# Antibody Fv designs against arsenate-mycothiol transferase ArsC2

Target, bacterial ArsC2: MKRKVAFVCVHNSCRSQMAEGWAKKLGSDVLEAYSAGTEKYPEVKPLAVQVMEEAGVDMSDHHPKLLSDIPAEVDILITMGCNVECPYVPCQHIEDWGLTDPSGGPIEDYRKTRDIIKEKVEDLIQRVKNNQI

Starting Fv, numbered sequentially along each chain: VH: EVKLEESGGGLVQAGGSMKLSCVASGFTFNNYFINWVRQSPEKGLEWVAEIKVLYPTVATHYAESVKGRFSISRDDSRSTVYLQMNNLRAEDTGIYYCTRTNPTLYYAMDYWGQGTSVTVSS VL: DIVLTQSPASLAVSPGQRATISCRPSESLTEYGYKYLNWFQQKPGQPPKLLIYAASKLASGVPARFTGSGSGTDFSLNIHPMEEDDIAMYFCQQNLKKPKTFGGGTKLEIK

The two are predicted to dock like this:
């Protein structure tokens, strides 16, 4: 049975979208990936889409969502930074990846964030496959 | 069965220090957050501190009245949470409970220990 | 800080009748579709015990005569039918924002 994972940041426009993209590309055999924000935002950041497409991840059907738009309960909750506090989605396991928001910065910051998220998603997938979470 | 057992309370003079312990058993320690909550006749129930497990790190939070004086920590190998209390004041007097935050129950504090009594004399 | 105002401070109810306890937060506790209001029971010499979480969800082992309701800034705990075992202090508590805060409590007695 696939594990439900939700990636959460404030606007669901950059970091959590990148994480969903990587999780769907790399871990669809073990993960059912979602992402959401705590505040409404109209679109995924164009630079986030661009850098993910550079890495071969199709983001064309991604859009920002609110917590009410994803399953009410998940197995794994991942927050993108230390300042995403309670309230949390009900879940069995929680992580905070402590990522800097690249928004408003140069494309190089987006590429760095993309690559860090890839490594964290790869690690998450391995821990799920090894029954470590 | 879930168990939380507090210890380390007692009588201490104002300005002194004391360290409380909370030993946990009967659940997967790393899936829950641990709080300290104190109770006194004057202030009622008062949340003091929380340590969250946010793999790969932890996050700590404190009530304003104890910031800079109290420190919460955890030792996963012993399934134990500590509350180091420094520069104690009379208003820190009360019963100190260890309680866990359960993320599956909308982050409610679902289990409490029996408490340990702390008396700060002036 | 979110202040939780409980009323009444004390309540006496005949066995078999309905007890209603109010909790009014200073700001909304409904956020992200979740209600961050809990209810606790405390008997003399014992720690608090969770009764209700997420405003209306019954904690394990708690009798169905306990009912929580409300949203936003207006919540209540109902006990029906009232039993002698329900004599205790009752506290509401919020976990939406730090610091986590408790109501002042309601003493429930048998009339």
């Amino acid at each position: 049975m696939k594990r439900k994972v939700a990636f959460v940041c404030v606007h669901n426009s950059c970091r959590s979208q990148m994480a969903e993209g990587w999780a769907k590309k790399l871990g669809s055999d073990v993960l059912e990936a979602y992402s959401a924000g705590t505040e409404k935002y109209p679109e995924v950041k164009p630079l986030a889409v661009q850098v993910m497409e550079e890495a071969g991840v199709d983001m064309s059907d991604h859009h920002p969502k609110l917590l009410s738009d994803i399953p009410a309960e998940v197995d794994i909750l991942i927050t993108m930074g230390c300042n995403v506090e309670c309230p949390y989605v009900p879940c069995q396991h929680i992580e905070d990846w402590g990522l800097t928001d690249p928004s408003g910065g140069p494309i190089e910051d987006y590429r760095k964030t993309r690559d860090i998220i890839k490594e964290k998603v790869e690690d998450l997938i391995q821990r799920v496959k090894n029954n470590q979470i | 069965e879930v168990k939380l057992e507090e210890s380390g309370g007692g009588l201490v003079q104002a300005g002194g220090s004391m360290k409380l312990s909370c030993v946990a058993s009967g659940f997967t320690f790393n899936n829950y957050f641990i709080n300290w909550v104190r109770q006194s006749p004057e202030k009622g129930l008062e949340w003091v501190a929380e340590i969250k497990v946010l793999y790969p790190t932890v996050a700590t939070h404190y009530a304003e009245s104890v910031k800079g004086r109290f420190s919460i920590s955890r030792d996963d190998s012993r399934s134990t949470v500590y509350l180091q209390m420094n520069n104690l004041r009379a208003e820190d007097t009360g019963i100190y409970y260890c309680t866990r935050t359960n993320p599956t129950l909308y982050y409610a504090m679902d289990y409490w220990g029996q408490g340990t009594s702390v008396t700060v004399s002036s | 800080d979110i202040v939780l105002t409980q009323s009444p401070a004390s309540l006496a109810v005949s066995p078999g009748q309905r007890a209603t306890i109010s909790c009014r937060p200073s700001e909304s506790l409904t956020e992200y579709g979740y209600k961050y209001l809990n209810w606790f029971q405390q008997k003399p010499g014992q720690p608090p015990k969770l009764l209700i979480y997420a405003a209306s969800k019954l904690a394990s082992g708690v009798p169905a005569r306990f009912t929580g309701s409300g949203s936003g800034t207006d919540f209540s705990l109902n006990i029906h039918p009232m039993e002698e075992d329900d004599i205790a202090m009752y506290f509401c508590q919020q976990n939406l924002k730090k610091p986590k805060t408790f109501g002042g409590g309601t003493k429930l007695e048998i009339k």

All structures and binding outcomes here are computed, not measured.

## Heavy L54I

Heavy Leu54, in CDR-H2, rests against Ile94 and Asp96 on a target strand. With isoleucine there, the binder is predicted to hold the target about as tightly as the starting template does. Ile54 keeps both contacts and adds target Glu95, while light Tyr34 reaches target Val89. An aliphatic side chain of the same size apparently does the same job. The template stays as it is.

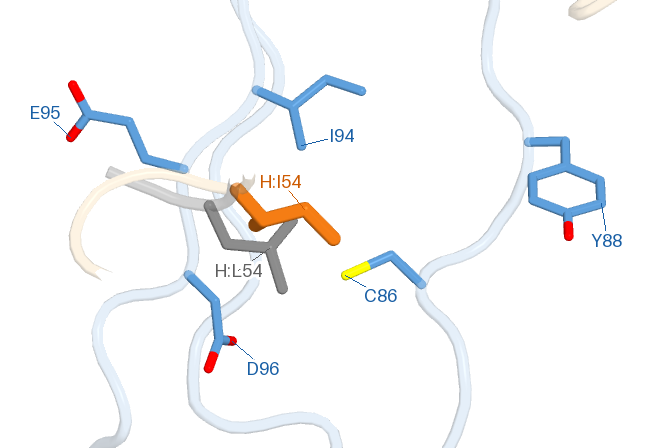
Heavy L54I near target Ile94, Glu95 and Asp96, with the old side chain gray, the new one orange and target residues blue. Here and below, any dashes link polar atoms that lie close in one sampled model; the discussion ignores those that don't recur across predictions.

## Light Y36F and K98D

Light Tyr36 in CDR-L1 grazes target Tyr88, and light Lys98 in CDR-L3 forms a salt bridge with target Glu85. With both replacements in place, the binder is predicted to fall far short of the template, and no reliable complex emerges. Putting an acid opposite Glu85 could turn attraction into repulsion, but the lost tyrosine hydroxyl may also matter. Neither replacement is kept.

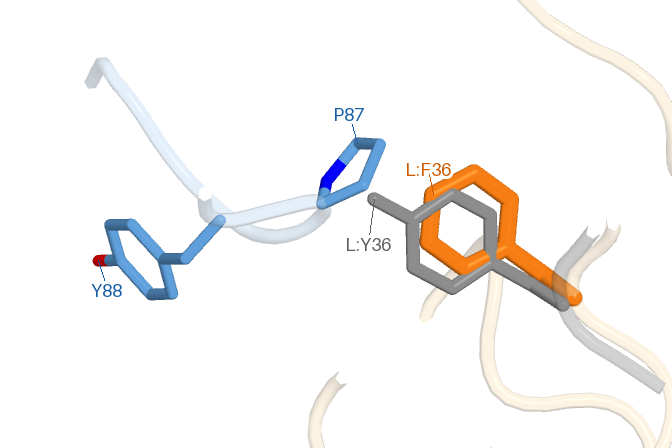
Light Y36F near target Pro87 and Tyr88, with the variant laid onto the template's pose.

## Heavy F33I

Heavy Phe33 in CDR-H1 lies against target Ile94. Relative to the template, F33I makes a far poorer predicted binder, whose position on the target is uncertain. Isoleucine is hydrophobic too, so the likely loss is the reach and flat face of the ring. Phe33 stays.

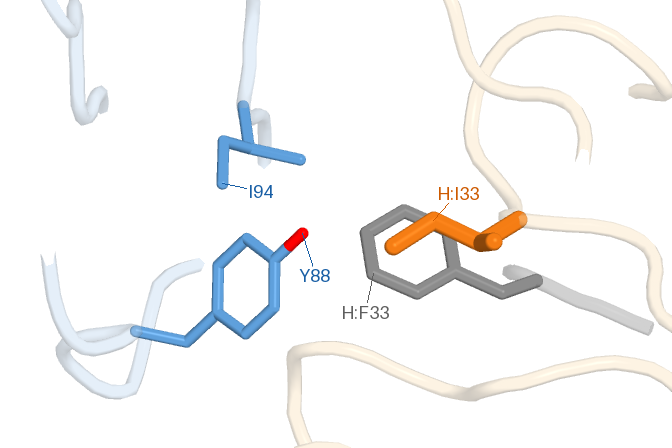
Heavy F33I beside target Tyr88 and Ile94.

## Heavy V53A and P56A, light E31D

In CDR-H2, heavy Val53 only brushes target Ile94 and heavy Pro56 only brushes target Asp96. Light Glu31 in CDR-L1 has no lasting contact. Per the model, the three replacements together severely impair recognition and leave no dependable pose. Such slight contacts do not explain the loss, though valine and proline may shape the loop that presents heavy Leu54 and Tyr55. All three replacements are dropped.

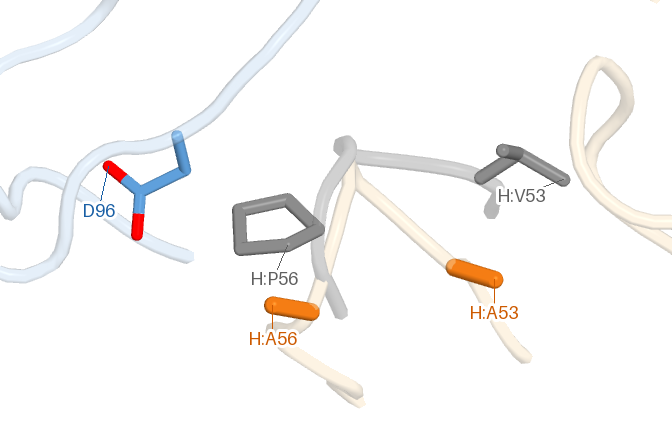
Heavy P56A and V53A near target Asp96.

## Heavy Y107D, light L96V

Heavy Tyr107 in CDR-H3 sits against target Tyr88, Val89 and Ile94 and hydrogen-bonds to the Val89 backbone. Light Leu96 in CDR-L3 makes no consistent contact. This design is predicted to bind much more loosely than the template and cannot be placed with confidence. A short, charged aspartate on a hydrophobic patch is the likelier cause, although the light replacement may contribute. The template is unchanged.

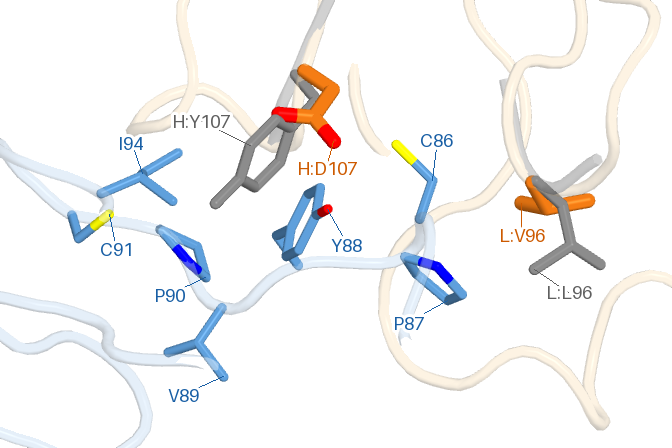
Heavy Y107D and light L96V with target Cys86 to Cys91 and Ile94, the variant laid onto the template's pose.

## Heavy L54T and Y107Q, light L96W

Heavy Leu54 and Tyr107 both touch target Ile94, while light Leu96 has no stable target partner. With these three replacements, the binder greatly underperforms the template in the prediction, and its pose is unresolved. Two hydrophobic contacts become more polar as a bulky ring enters CDR-L3, and any of these could be responsible. None carries forward.

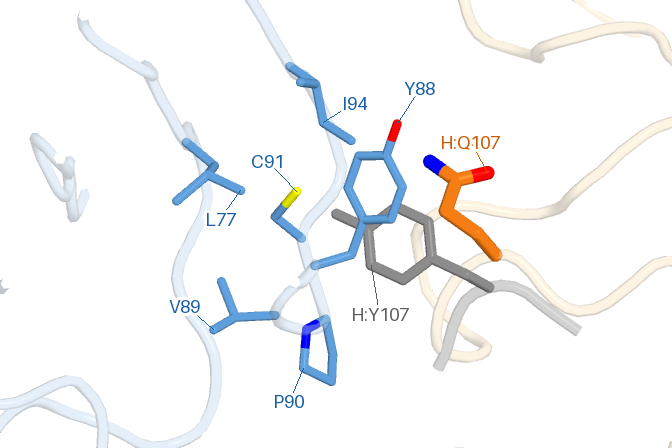
Heavy Y107Q near target Tyr88, Val89 and Ile94.

## Heavy T104W

Heavy Thr104 in CDR-H3 touches target Gln92. Relative to the template, T104W makes a much poorer predicted binder, with no trustworthy binding mode. The loop runs close to the target here and probably has no room for an indole ring. Thr104 is retained.

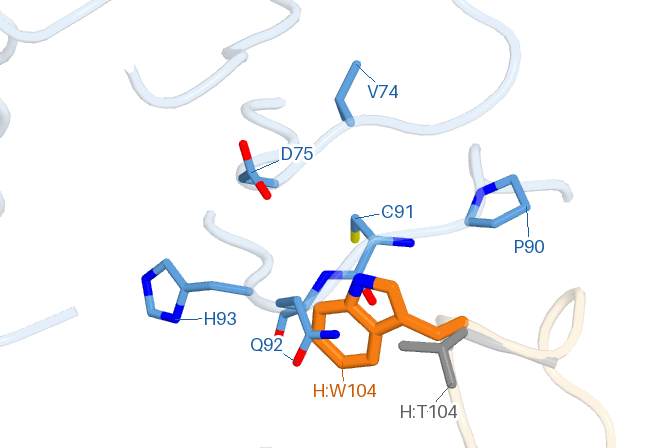
Heavy T104W near target Pro90, Cys91, Gln92 and His93, with the variant laid onto the template's pose.

## Heavy Y107F, light Y32F

Heavy Tyr107 covers target Tyr88, Val89 and Ile94 and bonds to the Val89 backbone. Light Tyr32 in CDR-L1 meets target Thr38, Leu67 and Pro87. Per the model, removing both hydroxyls probably enhances recognition, and this design becomes the template.

Heavy Phe107 stays against Tyr88 and Ile94 but gives up Val89 and the hydrogen bond. Light Phe32 keeps its partners and adds target Leu66. Light Tyr34 also gains Val89, while heavy Pro103 loses Ile94. Both sites are largely nonpolar and may suit a plain ring, which is cheaper to take out of water, but neither replacement can be credited alone.

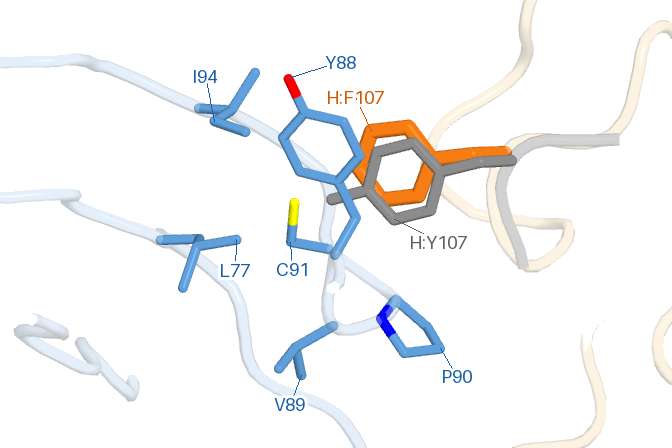
Heavy Y107F among target Tyr88, Val89, Cys91 and Ile94.

## Heavy F33W and T104S, light L37A

Heavy Phe33 contacts target Ile94. Heavy Thr104 touches target Gln92 and, in this template, shares a backbone hydrogen bond with target Cys91. Light Leu37 in CDR-L1 has no regular contact. The design is predicted to bind about as tightly as the template, which stays.

Heavy Trp33 spans target Tyr88 and Ile94, heavy Ser104 keeps the backbone bond but loses Gln92, and light Ala37 remains out of contact. Light Glu31 now meets target Pro87. A larger aromatic seems tolerable at heavy 33, at least in this combination.

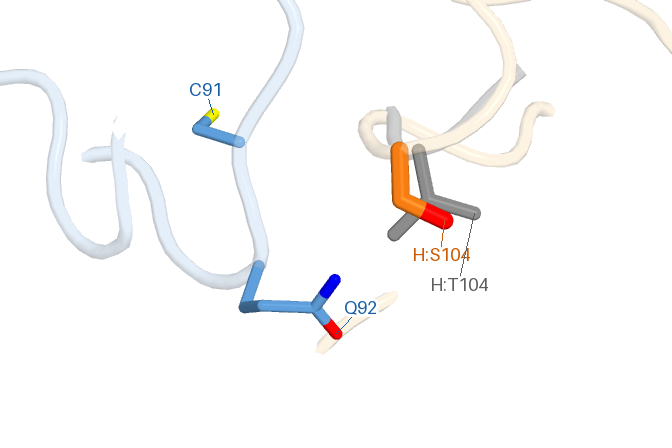
Heavy T104S beside target Cys91 and Gln92.

## Heavy T104S

Here heavy Thr104, the partner of target Cys91 and Gln92, is replaced on its own. With serine in place, the binder roughly matches the template's predicted binding. The Gln92 contact again disappears and the backbone bond to Cys91 survives. The position seems to need a side chain small enough to let the main chains meet, and the methyl group adds little. The template keeps threonine.

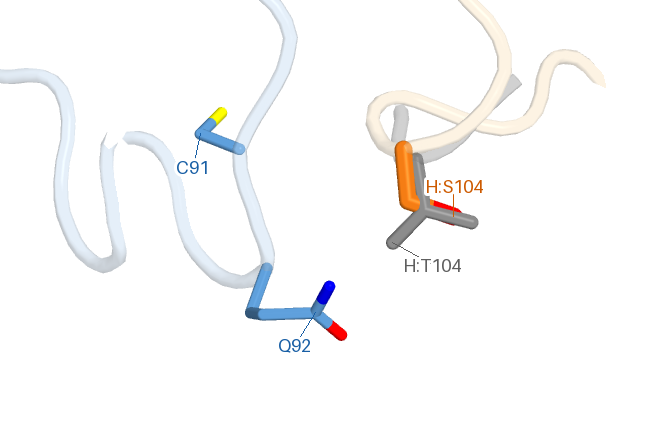
Heavy T104S with target Cys91 and Gln92.

## Heavy N31R and T101V, light E31L

Heavy Asn31 in CDR-H1 skims target Gln92 and His93, heavy Thr101 in CDR-H3 has no persistent contact, and light Glu31 skims target Pro87. Relative to the template, these replacements make a better predicted binder, and all three carry forward.

Light Leu31 settles against Pro87, a nonpolar ring that plausibly prefers leucine to a carboxylate. Heavy Arg31 only grazes target Gln92 and Ile133, and heavy Val101 stays out of contact. Elsewhere on the heavy chain, Glu50 gains a hydrogen bond to target Tyr88, Leu54 reaches target Asn83, and His61 reaches target Val84. Each replacement's share of the gain is unknown.

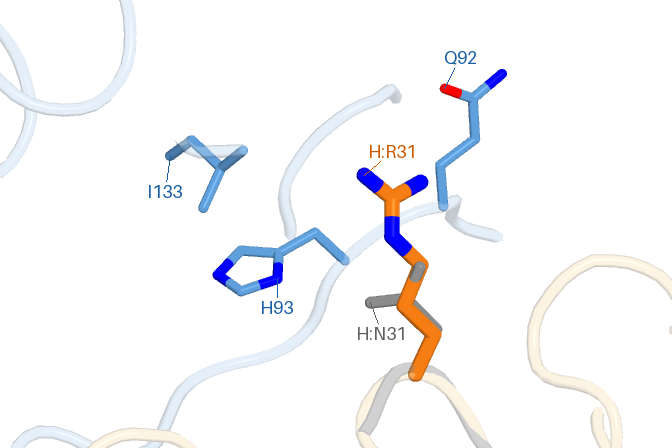
Heavy N31R near target Gln92, His93 and Ile133.

## Heavy L54F

Heavy Leu54 now lies against target Asn83, Ile94 and Asp96. Per the model, L54F strongly impairs recognition. Phe54 keeps all three partners and adds target Glu95, so the contacts alone do not explain the drop. A rigid ring may fit this site less comfortably than leucine or isoleucine. Leucine stays.

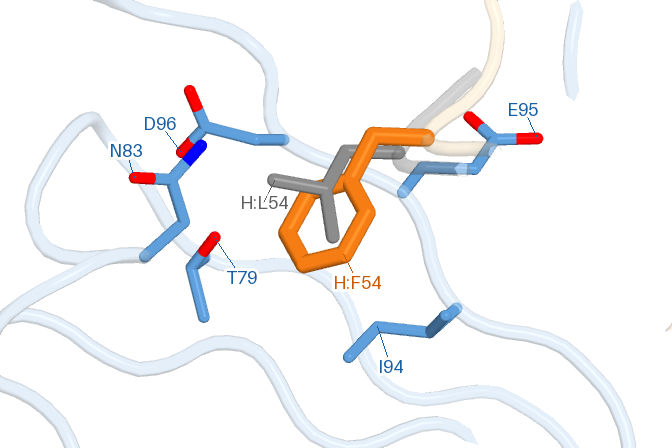
Heavy L54F among target Asn83, Ile94, Glu95 and Asp96.

## Heavy E50D

Heavy Glu50 in CDR-H2 hydrogen-bonds to target Tyr88. With the shorter acid, the binder is expected to bind much as the template does. Asp50 no longer holds a target contact, and light Tyr36 also loses Tyr88. However, heavy Lys52 now hydrogen-bonds to Tyr88, heavy Phe33 leans against it, and heavy Phe107 reaches target Cys91. These neighbors may make up for the lost bond. The replacement is not adopted.

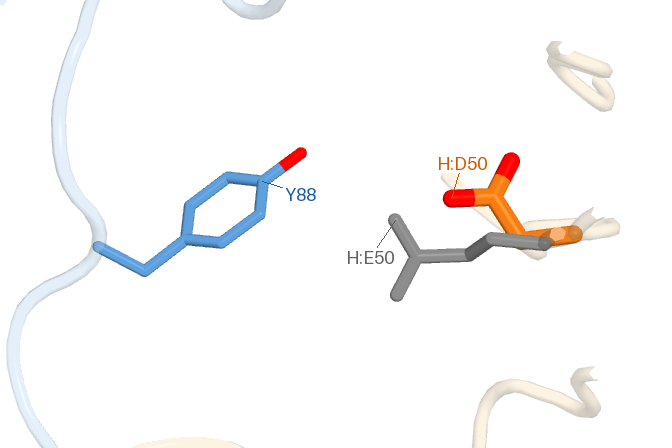
Heavy E50D near target Tyr88.

## Heavy L54H

This design returns to heavy Leu54 and its partners, target Asn83, Ile94 and Asp96. With histidine in place, the binder underperforms the template in the prediction. His54 loses steady contact, and neighboring heavy Tyr55 loses its backbone hydrogen bond to Asp96.

New contacts form from heavy Lys52 to the target Asn83 backbone, heavy Tyr55 to target Trp97, and heavy Phe107 to target Cys91, but they do not appear to compensate. A polar ring probably fits poorly against Ile94 and unsettles the loop. The template keeps Leu54.

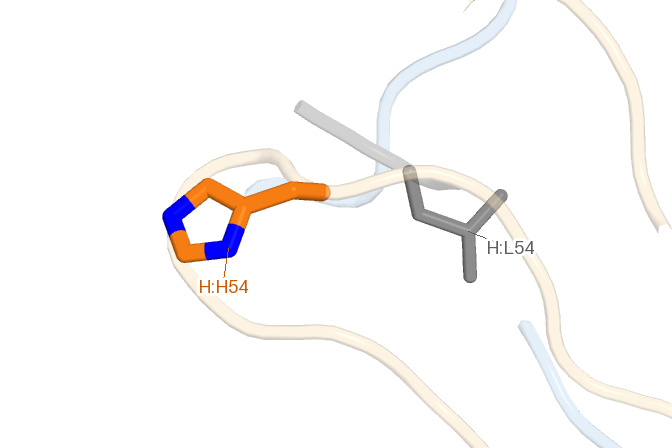
Heavy L54H, with the old binder laid onto the new pose and no target residue close enough to be drawn.

## Heavy L54N and F107S

Heavy Leu54 touches target Asn83, Ile94 and Asp96, and heavy Phe107 rests against target Tyr88. Relative to the template, the pair of replacements makes a far poorer predicted binder, with no convincing placement. Small polar side chains at both sites probably remove too much hydrophobic surface, though the two effects cannot be separated. Both are discarded.

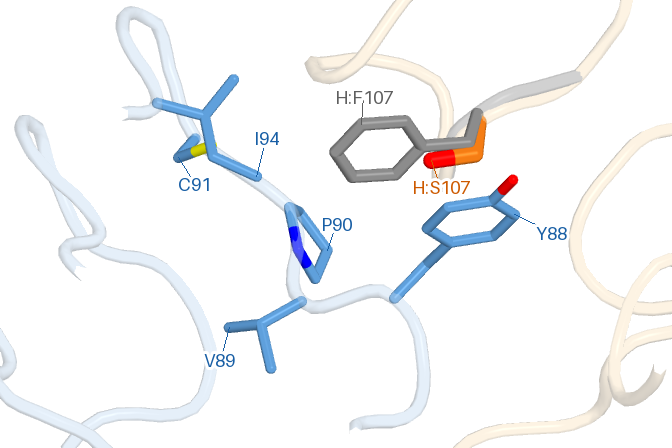
Heavy F107S near target Tyr88, Val89 and Ile94, with the variant laid onto the template's pose.

## Heavy K52Q

Heavy Lys52 in CDR-H2 hydrogen-bonds to target Asn83. Per the model, K52Q probably enhances recognition, and it joins the template. Gln52 gives up that bond and only brushes target Tyr88, while light Tyr34 loses target Val89. The contacts do not account for the gain. One possibility is that a neutral amide costs less to partly bury than a charged amine.

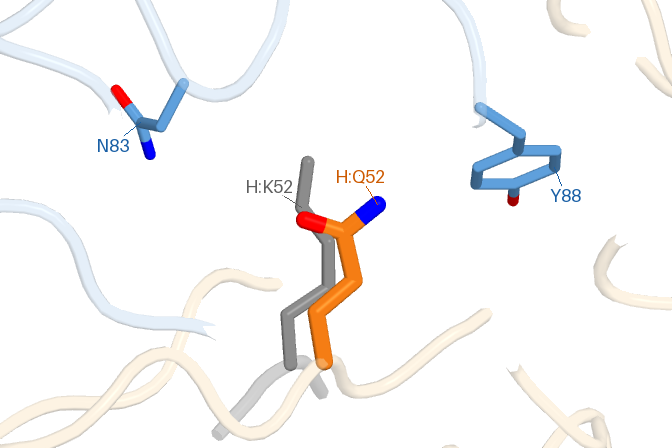
Heavy K52Q near target Asn83 and Tyr88.

## The final design

The best design carries heavy N31R, K52Q, T101V and Y107F with light E31L and Y32F. It is predicted to bind far better than the starting Fv, and its interface is modelled with confidence.

Final sequence: VH: EVKLEESGGGLVQAGGSMKLSCVASGFTFNRYFINWVRQSPEKGLEWVAEIQVLYPTVATHYAESVKGRFSISRDDSRSTVYLQMNNLRAEDTGIYYCTRVNPTLYFAMDYWGQGTSVTVSS VL: DIVLTQSPASLAVSPGQRATISCRPSESLTLFGYKYLNWFQQKPGQPPKLLIYAASKLASGVPARFTGSGSGTDFSLNIHPMEEDDIAMYFCQQNLKKPKTFGGGTKLEIK

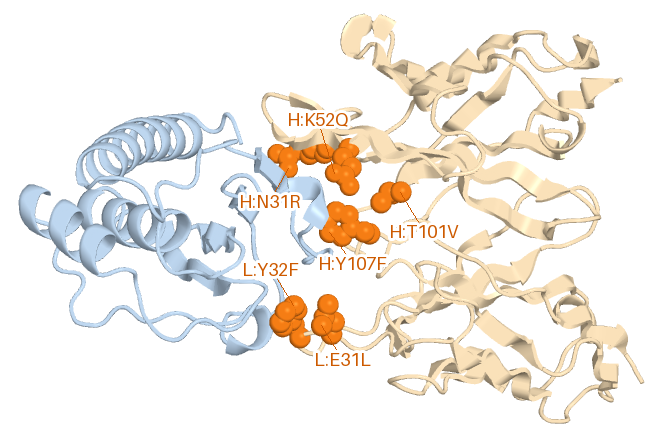
The whole final complex, with the target pale blue, the binder pale orange and side chains that differ from the start as orange spheres.

## What this target wants from a binder

The predictions favor hydrophobic cover over the target's Pro87 to Ile94 stretch, supported by backbone hydrogen bonds. In the final complex, heavy Tyr55 pairs with the main chain of target Ile94 and Asp96, and heavy Pro103 and Thr104 pair with that of target Cys91. Target Tyr88 is a hub, hydrogen-bonded by heavy Glu50 and light Lys100, and through its backbone by light Tyr36.

Around target Ile94, the favored side chains are an aromatic at heavy 33, leucine or isoleucine at heavy 54, and an aromatic at heavy 107. Heavy 104 does best small, as threonine or serine, and heavy 52 favors glutamine over lysine. Light Leu31 and Phe32 offer nonpolar surface to target Pro87, with Phe32 also covering target Leu66 and Leu67, though both arrive alongside other replacements. Heavy Tyr106 and light Tyr34 flank target Pro90.

The predictions argue against isoleucine at heavy 33, phenylalanine or histidine at heavy 54, and tryptophan at heavy 104. On the weaker evidence of combined replacements, they also disfavor polar or charged substitutes for the heavy 107 ring, small polar residues at heavy 54, alanines at heavy 53 and 56, and light Y36F together with K98D.